# Reading a Nanobody Interface on a STAS Domain, Edit by Edit

The target is a STAS domain-containing protein from Bacteria, and the binder is a nanobody, a single antibody domain that reaches its target mostly through three loops: CDR1, CDR2 and CDR3. Residue numbers simply count along each chain as shown.

Target sequence: MIERSADRLNVSGAMVMDNARVLLGEGCAQMTKGDVVFDLSAVAEADSSAVAVMLGWLRHAVRIGAKVSFSGVPAGVLSLAELYGITALLPQA

Starting nanobody: QVQLQESGGGLVQPGGSLRLSCTASESIDDIFSLGWYRQISGKERELVARILAIIDKTDYSDSVKGRFTITRDNTKNTVYLQMNSLKRGDTAVYYCNALGLIGLGPEQIWGQGTQVTVSS

Predicted complex (target, then binder):
């Protein structure tokens, strides 16, 4: 689930394969031009699809002229990003 | 799925130059990063240089800065690694690497590797 508050998109629940397509769509639909922060501090569970969703949000942001950053990223997701060598693509706010 | 084809390795003297090529089967704009890693014998594979294509940024490891240059030709889906002022310590197998999305998962894709040998 993604709930927007001003320039923050608050992500809660799981970020897993089963809901990845929905999360990607919700984040892209609620994204606006300018600075946007995805707050992942309420994410309770994540697998490698979480990184794929975050990359998808970044791709959309580039297309519409938004600048995306992330806060509260779970340690497991950060470890996956480091394993993939893509931490630089996922700037933290 | 991205396929990677690499070429350009070989034997060269210290101080010499080589240019590596890597061609991706998909547009570079559809790939999050594309670049080169190397594996020095007895060590773990390490980053050499890459282009973070989605944000148009280049990264170099400290050991190659100023000597190696990564460039791209989007019309041919190709990246090049120009390696100048080669040292014996640059001897390694060089692997092209791409990060892309396969279905809903991120995937690193590797080439077969090309040997670079710097020897007097």
């Amino acid at each position: 689930m993604i709930e927007r508050s001003a320039d923050r998109l608050n992500v809660s629940g799981a970020m897993v394969m089963d809901n990845a397509r929905v999360l990607l769509g919700e984040g892209c639909a609620q994204m606006t031009k300018g600075d946007v922060v995805f707050d992942l501090s309420a994410v309770a569970e994540a697998d490698s699809s979480a990184v794929a969703v975050m990359l998808g949000w970044l791709r959309h942001a580039v297309r519409i002229g938004a600048k995306v950053s992330f806060s509260g990223v779970p340690a497991g997701v950060l470890s996956l990003a480091e394993l993939y060598g893509i931490t630089a693509l996922l700037p933290q706010a | 799925q991205v396929q990677l084809q690499e070429s350009g390795g070989g034997l060269v003297q210290p101080g010499g130059s080589l240019r590596l090529s890597c061609t991706a089967s998909e547009s570079i704009d559809d790939i999050f990063s594309l670049g080169w890693y190397r594996q020095i014998s007895g060590k773990e594979r390490e980053l050499v240089a890459r282009i973070l294509a989605i944000i148009d940024k280049t990264d170099y490891s400290d050991s190659v800065k100023g000597r190696f240059t990564i460039t791209r030709d989007n019309t041919k889906n190709t990246v090049y690694l120009q390696m100048n002022s080669l040292k014996r310590g640059d001897t390694a197998v060089y692997y092209c690497n791409a990060l892309g999305l396969i279905g809903l998962g991120p995937e690193q894709i590797w080439g077969q590797g090309t040997q670079v040998t710097v020897s007097s």

No laboratory measurements stand behind this account: the structures and the binding outcomes are all computational predictions.

## The site and the starting contacts

The target offers a largely greasy surface built from helices. Its Ala52, Leu55 and Leu58 lie along one helix, Tyr84, Ile86 and Leu89 form a second patch, and Met17 and Ala20 sit at another edge. Two features break the grease: the positively charged Arg59, and the exposed backbone around Leu83 to Gly85.

In the starting design, the binder's Phe32 (CDR1) packs against the target's Leu55, Arg59 and Leu89. From CDR2, Leu52, Ile54 and Ile55 all meet Leu89, while the side chain of Arg50 hydrogen-bonds to the backbone of Gly85. CDR3 supplies Leu99, Leu101, Leu104, Pro106 and Gln108. As you read each trial, try to guess the outcome from the edit alone.

## CDR3 against Tyr84 and the Ala52 helix

Trial 1 carries two edits, I55V in CDR2 and L99P in CDR3. Put simply, the pair is predicted to make this binder stick to the target far less tightly than the starting design, which stays the best design so far. Before the edits, Ile55 packs on the target's Leu89, and Leu99 on its Tyr84 and Ile86. The variant has no reliable modelled pose, so its new contacts cannot be read. Both replacements are smaller, which may leave these greasy contacts underfilled, but the trial cannot divide the blame.

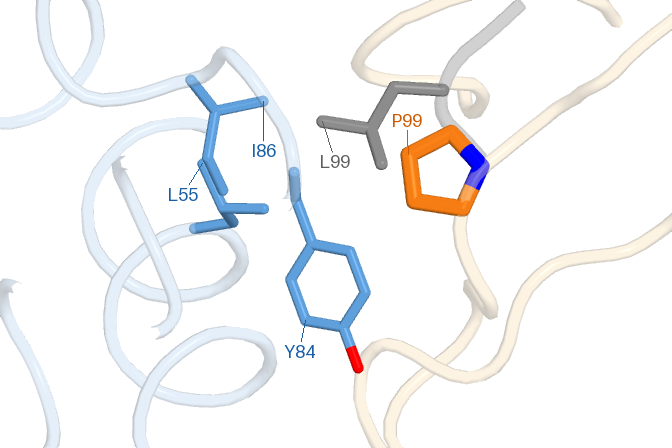
Close-up of L99P, with the old side chain in gray, the new one in orange and the target's Leu55, Tyr84 and Ile86 in blue. Here and below, any dashes link polar atoms that lie close in one sampled model; the description keeps to bonds found in a majority of the models.

Trial 2 makes one edit, P106Y. Computationally, the binder carrying it binds far less favorably than the starting design, which is kept. Pro106 sits in CDR3 against the target's Val51, Ala52 and Tyr84. The model does not settle on a trustworthy placement for Tyr106. A likely reason is size: tyrosine is much bulkier than proline, and this spot is already in close contact.

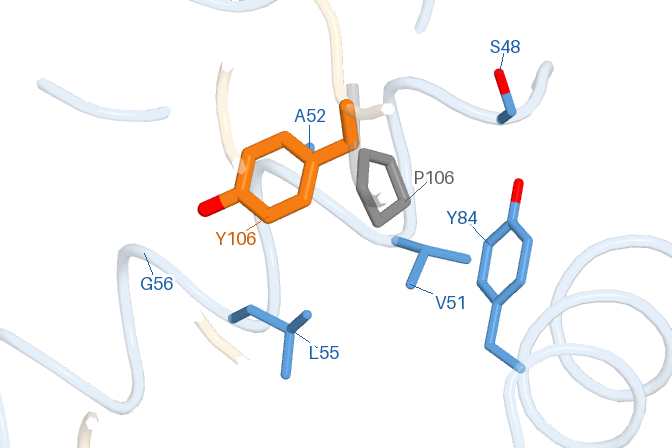
Close-up of P106Y with the target's Ser48, Val51, Ala52, Leu55, Gly56 and Tyr84.

Trial 3 makes one edit, L101H. It is expected to weaken binding relative to the starting design, which again stays in place. Leu101, in the middle of CDR3, packs on the target's Ala52 and Leu55. Where His101 would sit is uncertain, but a polar ring is probably a poorer match than leucine for two nonpolar neighbors.

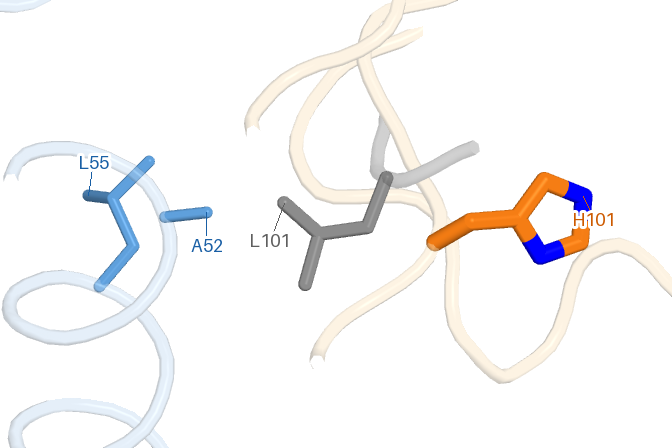
Close-up of L101H with the target's Ala52 and Leu55.

Trial 4 combines P106Y with a second CDR3 edit, Q108M. Put simply, the two together are predicted to make the binder stick far less tightly than the starting design, so nothing is carried forward. The side chain of Gln108 hydrogen-bonds to the backbone of the target's Leu83 and Tyr84, and also packs on Tyr84. Methionine cannot replace those hydrogen bonds in kind. Still, P106Y already brings a large predicted loss alone, and the pose is too uncertain to show what Q108M adds.

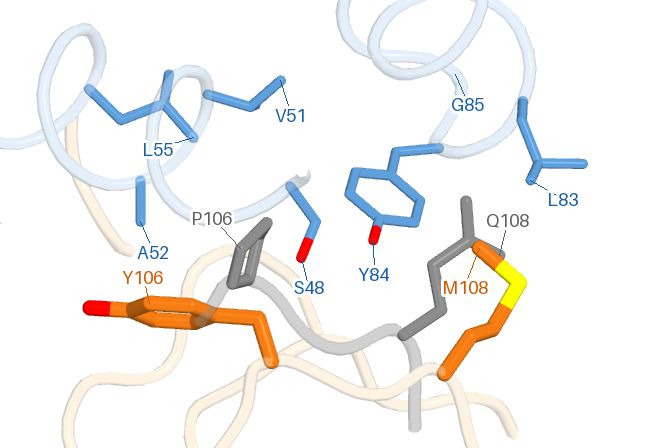
Close-up of P106Y and Q108M with the target's Ser48, Val51, Ala52, Leu55, Leu83, Tyr84 and Gly85.

## CDR2 over Leu58, Arg59 and Leu89

Trial 5 carries I54L in CDR2 and L101V in CDR3. Computationally, the binder carrying both binds more favorably than the starting design and becomes the best design so far. Leu54 keeps the target's Leu58 and Arg59 but gives up Leu89; Val101 keeps Ala52 but gives up Leu55. Elsewhere, Arg50 now packs on Gly85 and Ile55 on Ala88, while Pro106 loses Ala52 and Gln108 loses its hydrogen bond to the backbone of Leu83. Gains and losses are mixed, so the contacts do not really explain the improvement, and the two edits share the credit. Both do keep the side chains nonpolar.

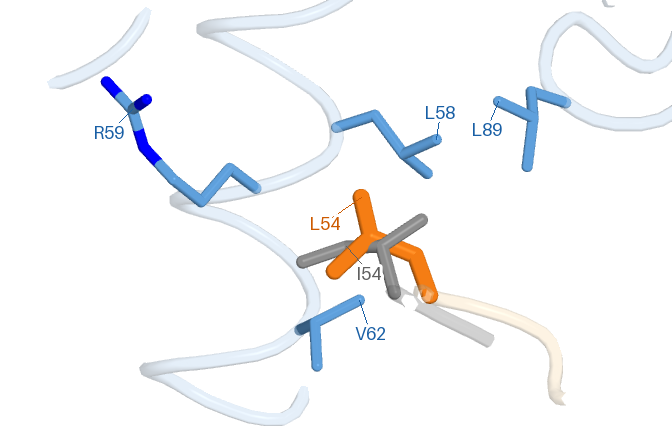
Close-up of I54L with the target's Leu58, Arg59, Val62 and Leu89.

Trial 6 carries I102E and Q108N, both in CDR3. The pair is expected to weaken binding relative to the best design so far, which is retained. Residue 102 has no steady contact with the target before or after. Gln108 packs on the target's Tyr84, whereas Asn108 only grazes it, plausibly because asparagine is shorter. Leu104 also loses Arg21, and a new hydrogen bond from the backbone of the binder's Asp30 to Arg59 does not make up the difference.

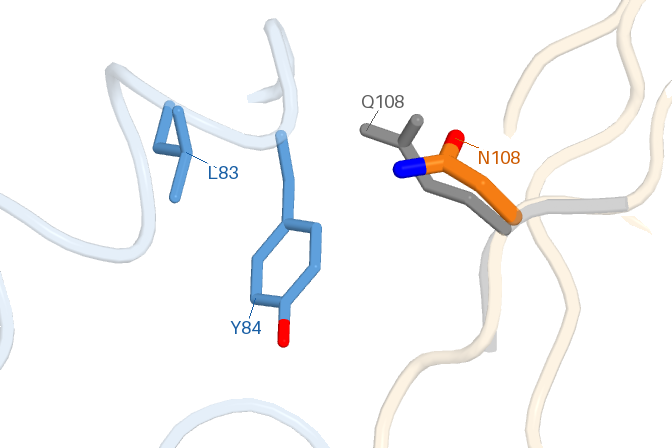
Close-up of Q108N with the target's Leu83 and Tyr84.

Trial 7 carries D30E in CDR1 and L52M in CDR2. Put simply, the pair is predicted to make the binder stick far less tightly than the best design so far, which does not change. Asp30 forms a salt bridge with the target's Arg59, and Leu52 packs on Leu89. Glutamate keeps the negative charge and methionine stays nonpolar, so the size of the loss is surprising. With no dependable pose for the variant, the contacts offer no explanation.

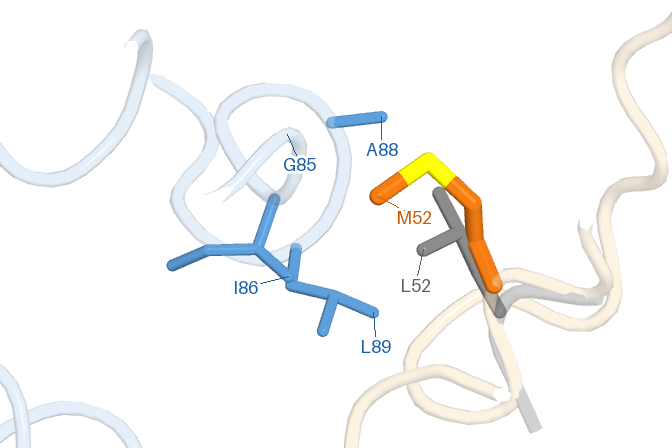
Close-up of L52M, with the variant laid onto the earlier design's pose, and the target's Gly85, Ile86, Ala88 and Leu89.

Trial 8 carries I55K in CDR2 and L99V in CDR3. Computationally, this binder binds far less favorably than the best design so far, and neither edit is kept. Ile55 packs on the target's Ala88 and Leu89, and Leu99 on Tyr84 and Ile86. The new contacts cannot be modelled with confidence. Placing lysine's positive charge beside nonpolar residues is a probable cost, though L99V may contribute too.

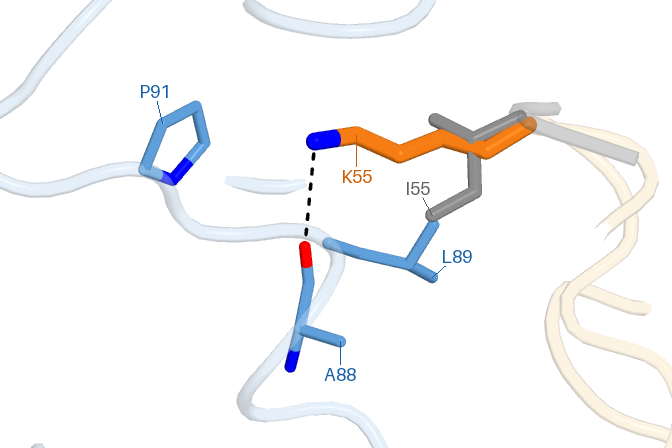
Close-up of I55K with the target's Ala88, Leu89 and Pro91.

## CDR1 and the Met17 edge, with CDR2 alongside

Trial 9 carries S33R in CDR1 and L104F in CDR3. The pair is expected to leave binding about as it is, so the best design so far stands. Ser33 has only a marginal contact with the target's Ile86, while the side chain of Arg33 hydrogen-bonds to the backbone of Tyr84. Against that gain, Phe104 holds only Arg21 where Leu104 also met Met17 and Ala20. Arg50 stops packing on Gly85, and Gln108 on Tyr84. The new bond and the lost packing may roughly cancel.

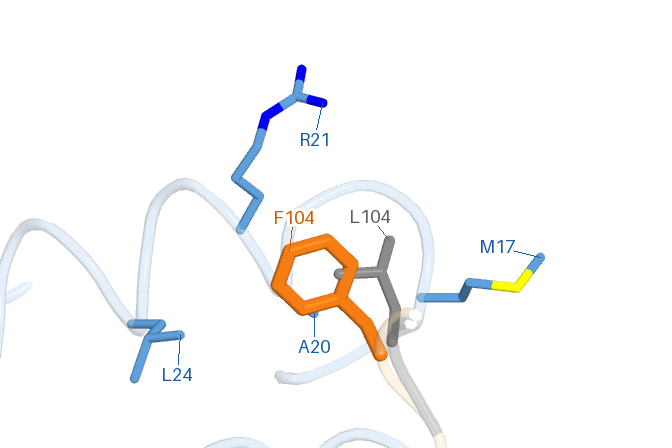
Close-up of L104F with the target's Met17, Ala20, Arg21 and Leu24.

Trial 10 makes one edit, I55D. Put simply, it is predicted to make the binder stick far less tightly than the best design so far, which remains unchanged. Ile55 packs on the target's Ala88 and Leu89, and the model cannot place Asp55 reliably. This edit stands alone, so the predicted loss belongs to it. The likely reason is a negative charge where the target offers only nonpolar side chains.

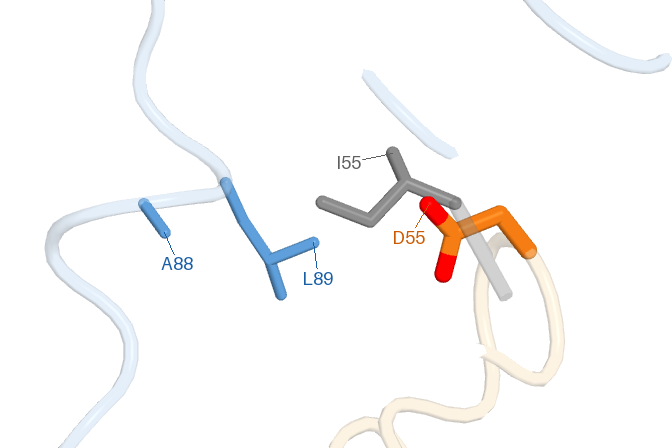
Close-up of I55D with the target's Ala88 and Leu89.

Trial 11 carries I55L in CDR2 and Q108R in CDR3. Computationally, the binder carrying both binds far less favorably than the best design so far, and both are dropped. Ile55 meets the target's Ala88 and Leu89, and Gln108 packs on Tyr84. Leucine is as greasy as isoleucine and differs only in shape, while arginine brings both charge and length. The modelled pose is too uncertain to say which edit matters more.

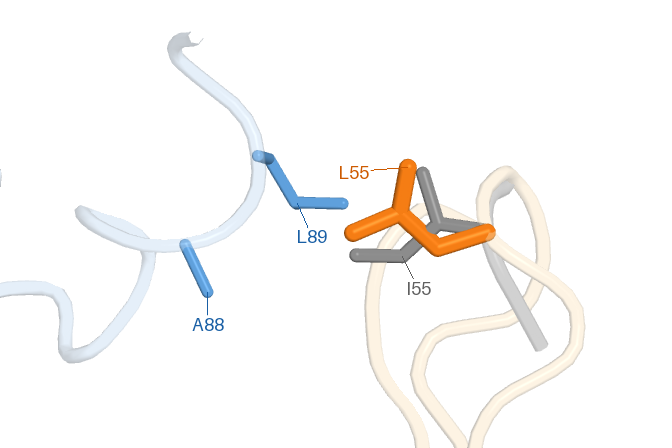
Close-up of I55L with the target's Ala88 and Leu89.

Trial 12 carries S33G in CDR1 and L52Y in CDR2. The pair is expected to weaken binding, so the best design so far is retained. Gly33 loses even the faint touch on the target's Ile86. Tyr52 packs on Ala88 as well as Leu89, and Leu54 gains Val62, but Arg50 loses Gly85 and Leu99 loses Tyr84. Perhaps the bulkier ring gains its own contacts at its neighbors' expense.

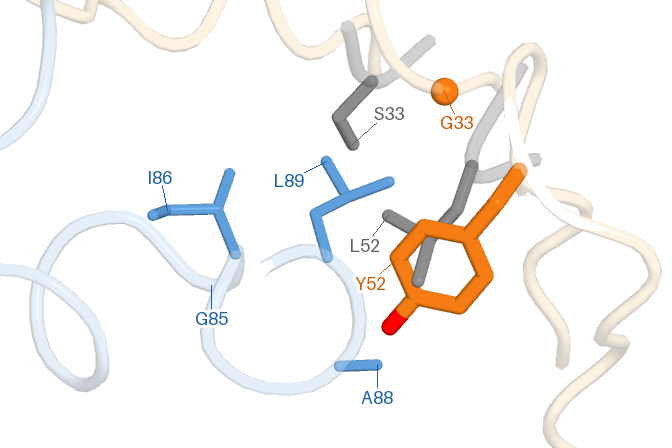
Close-up of L52Y and S33G with the target's Gly85, Ile86, Ala88 and Leu89.

Trial 13 carries F32Y in CDR1 and L104F in CDR3. Put simply, the pair is predicted to make the binder stick more tightly than the best design so far, and it takes over that place. Tyr32 keeps Phe32's packing on the target's Leu55, Arg59 and Leu89 and adds a hydrogen bond to Arg59, which fits tyrosine being both aromatic and polar. Phe104 keeps Met17, Ala20 and Arg21 and reaches Leu24. Pro106 also regains Ala52, and Gln108 its hydrogen bond to the backbone of Leu83. The credit is shared.

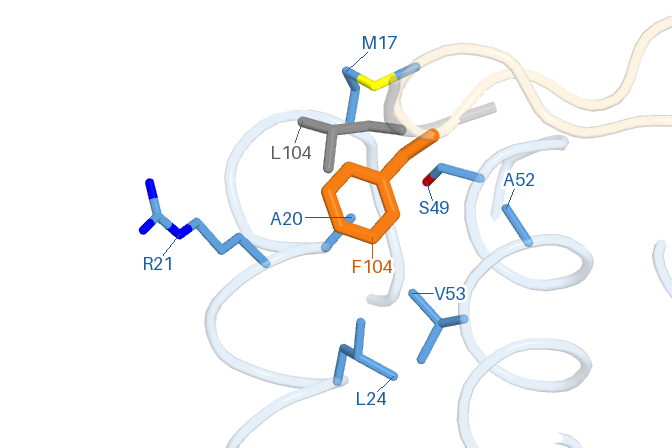
Close-up of L104F with the target's Met17, Ala20, Arg21, Leu24, Ser49, Ala52 and Val53.

Trial 14 carries Y32G in CDR1 and F104L in CDR3. Computationally, this binder binds far less favorably than the best design so far, which keeps both aromatic residues. Glycine has no side chain with which to replace Tyr32's packing on the target's Leu55, Arg59 and Leu89 or its hydrogen bond to Arg59. Leu104 served in earlier designs, so Y32G is the likelier culprit, but without a firm pose or a separate test this remains an inference.

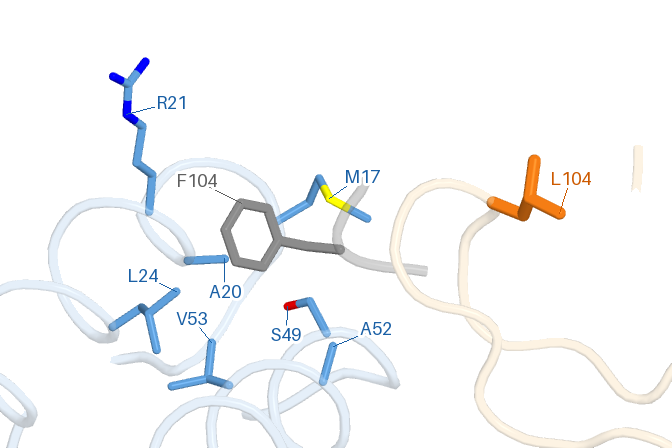
Close-up of F104L, with the variant laid onto the earlier design's pose, and the target's Met17, Ala20, Arg21, Leu24, Ser49, Ala52 and Val53.

## The CDR3 tip and its flanks

Trial 15 makes one edit, G105K. It is expected to improve binding over the best design so far, and it is carried forward. Gly105, near the tip of CDR3, scarcely meets the target's Met17; Lys105 packs on it. Lysine is charged only at its end, so the long carbon chain before it can plausibly lie against methionine. As the only edit, it earns the predicted gain alone.

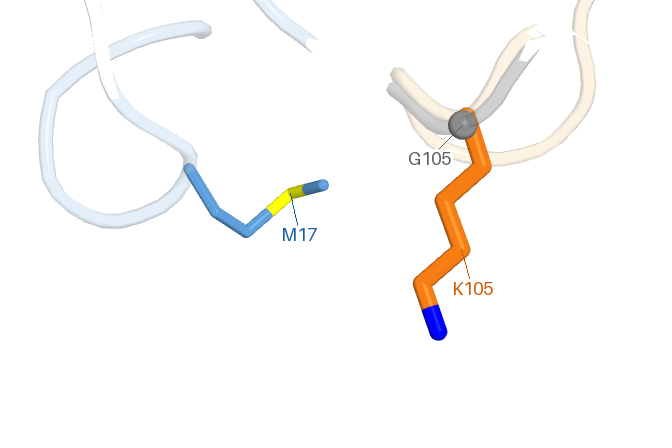
Close-up of G105K with the target's Met17.

Trial 16 carries L99R and F104Y, both in CDR3. Put simply, the pair is predicted to make the binder stick far less tightly than the best design so far, which holds its place. The side chain of Arg99 hydrogen-bonds to the backbone of the target's Tyr84, but Leu99's packing on Tyr84 and Ile86 is gone. Tyr104 loses Met17. Tyr32 gains Ile86 but gives up both its packing on Arg59 and its hydrogen bond there, and Leu52 loses Ile86. One new hydrogen bond probably cannot repay so much lost packing.

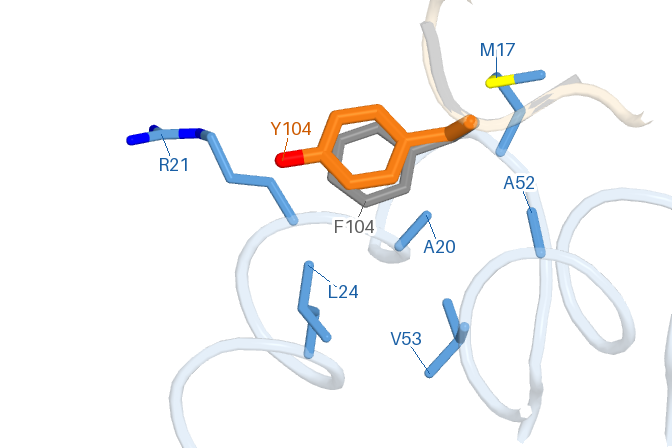
Close-up of F104Y with the target's Met17, Ala20, Arg21, Leu24, Ala52 and Val53.

Trial 17 carries L54Q in CDR2 and L99Y in CDR3. Computationally, the binder carrying both binds far less favorably than the best design so far, and neither is kept. Leu54 packs on the target's Leu58 and Arg59, and Leu99 on Tyr84 and Ile86. Glutamine is more polar and tyrosine larger than the leucines they replace, so either could disturb the fit. The variant's contacts are not modelled clearly enough to tell.

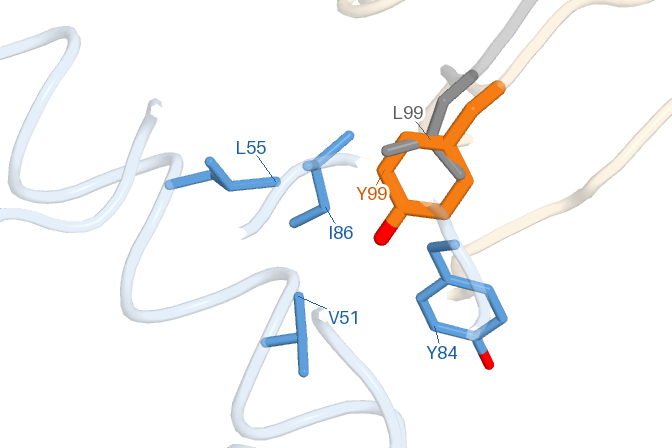
Close-up of L99Y with the target's Val51, Leu55, Tyr84 and Ile86.

Trial 18 carries K57R in CDR2 and Q108N in CDR3. The pair is expected to leave binding about as it is, so the best design so far stays. Residue 57 only brushes the target's Ala88, as lysine or as arginine, and its positive charge is unchanged. Asn108 loses the side-chain hydrogen bond to the backbone of Leu83 and makes just a faint contact with Tyr84, while Ile55 gains Ala88. That small exchange may explain the near tie.

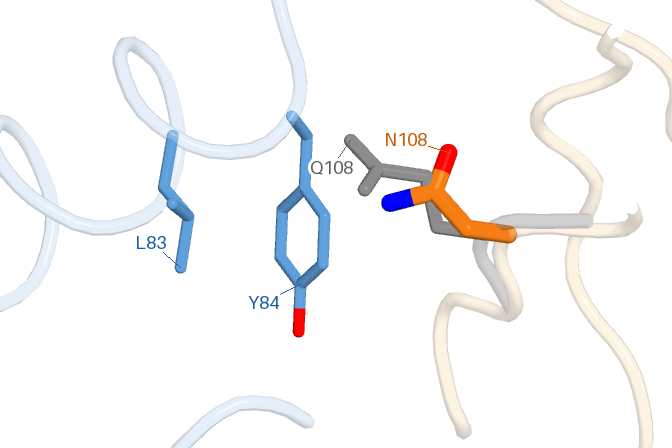
Close-up of Q108N with the target's Leu83 and Tyr84.

## The whole interface

The overall best is the design from trial 15, which carries I54L, L101V, F32Y, L104F and G105K. It is predicted to bind far better than the starting design.

Final nanobody: QVQLQESGGGLVQPGGSLRLSCTASESIDDIYSLGWYRQISGKERELVARILALIDKTDYSDSVKGRFTITRDNTKNTVYLQMNSLKRGDTAVYYCNALGVIGFKPEQIWGQGTQVTVSS

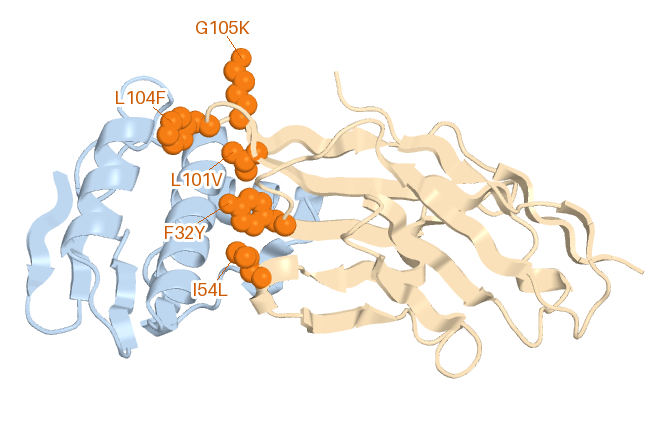
The whole final complex, with the target in pale blue, the binder in pale orange and the side chains that differ from the start as orange spheres.

## What this target wants from a binder

The predictions favor a greasy CDR2 and CDR3 framed by a few well-placed polar contacts. At position 55, facing the target's Leu89, they favor isoleucine: aspartate alone brings a large loss, and valine, lysine and leucine all appear in losing pairs. Leucine is favored at 99, against Tyr84 and Ile86, where proline, valine, arginine and tyrosine all coincide with large losses, though never as the only edit. Leucine also looks best at 52 and 54, with the same caution about paired edits.

Around Arg59, the favored partners are an aromatic residue with a polar group, Tyr32, and the negative charge of Asp30. Along CDR3, a small nonpolar residue suits 101, where histidine alone does worse. Proline suits 106, where tyrosine alone does far worse. Phenylalanine at 104 does well beside Tyr32, though it shows no net gain beside Arg33. Lys105 earns its place on Met17 by itself.

Position 108 is less settled. Glutamine can reach the backbone near Leu83, yet asparagine appears once in a weaker pair and once in a near tie.

What to avoid, on these predictions, is charge against Ala88 and Leu89, bulk at 106, and any trade of broad greasy packing for a single new hydrogen bond.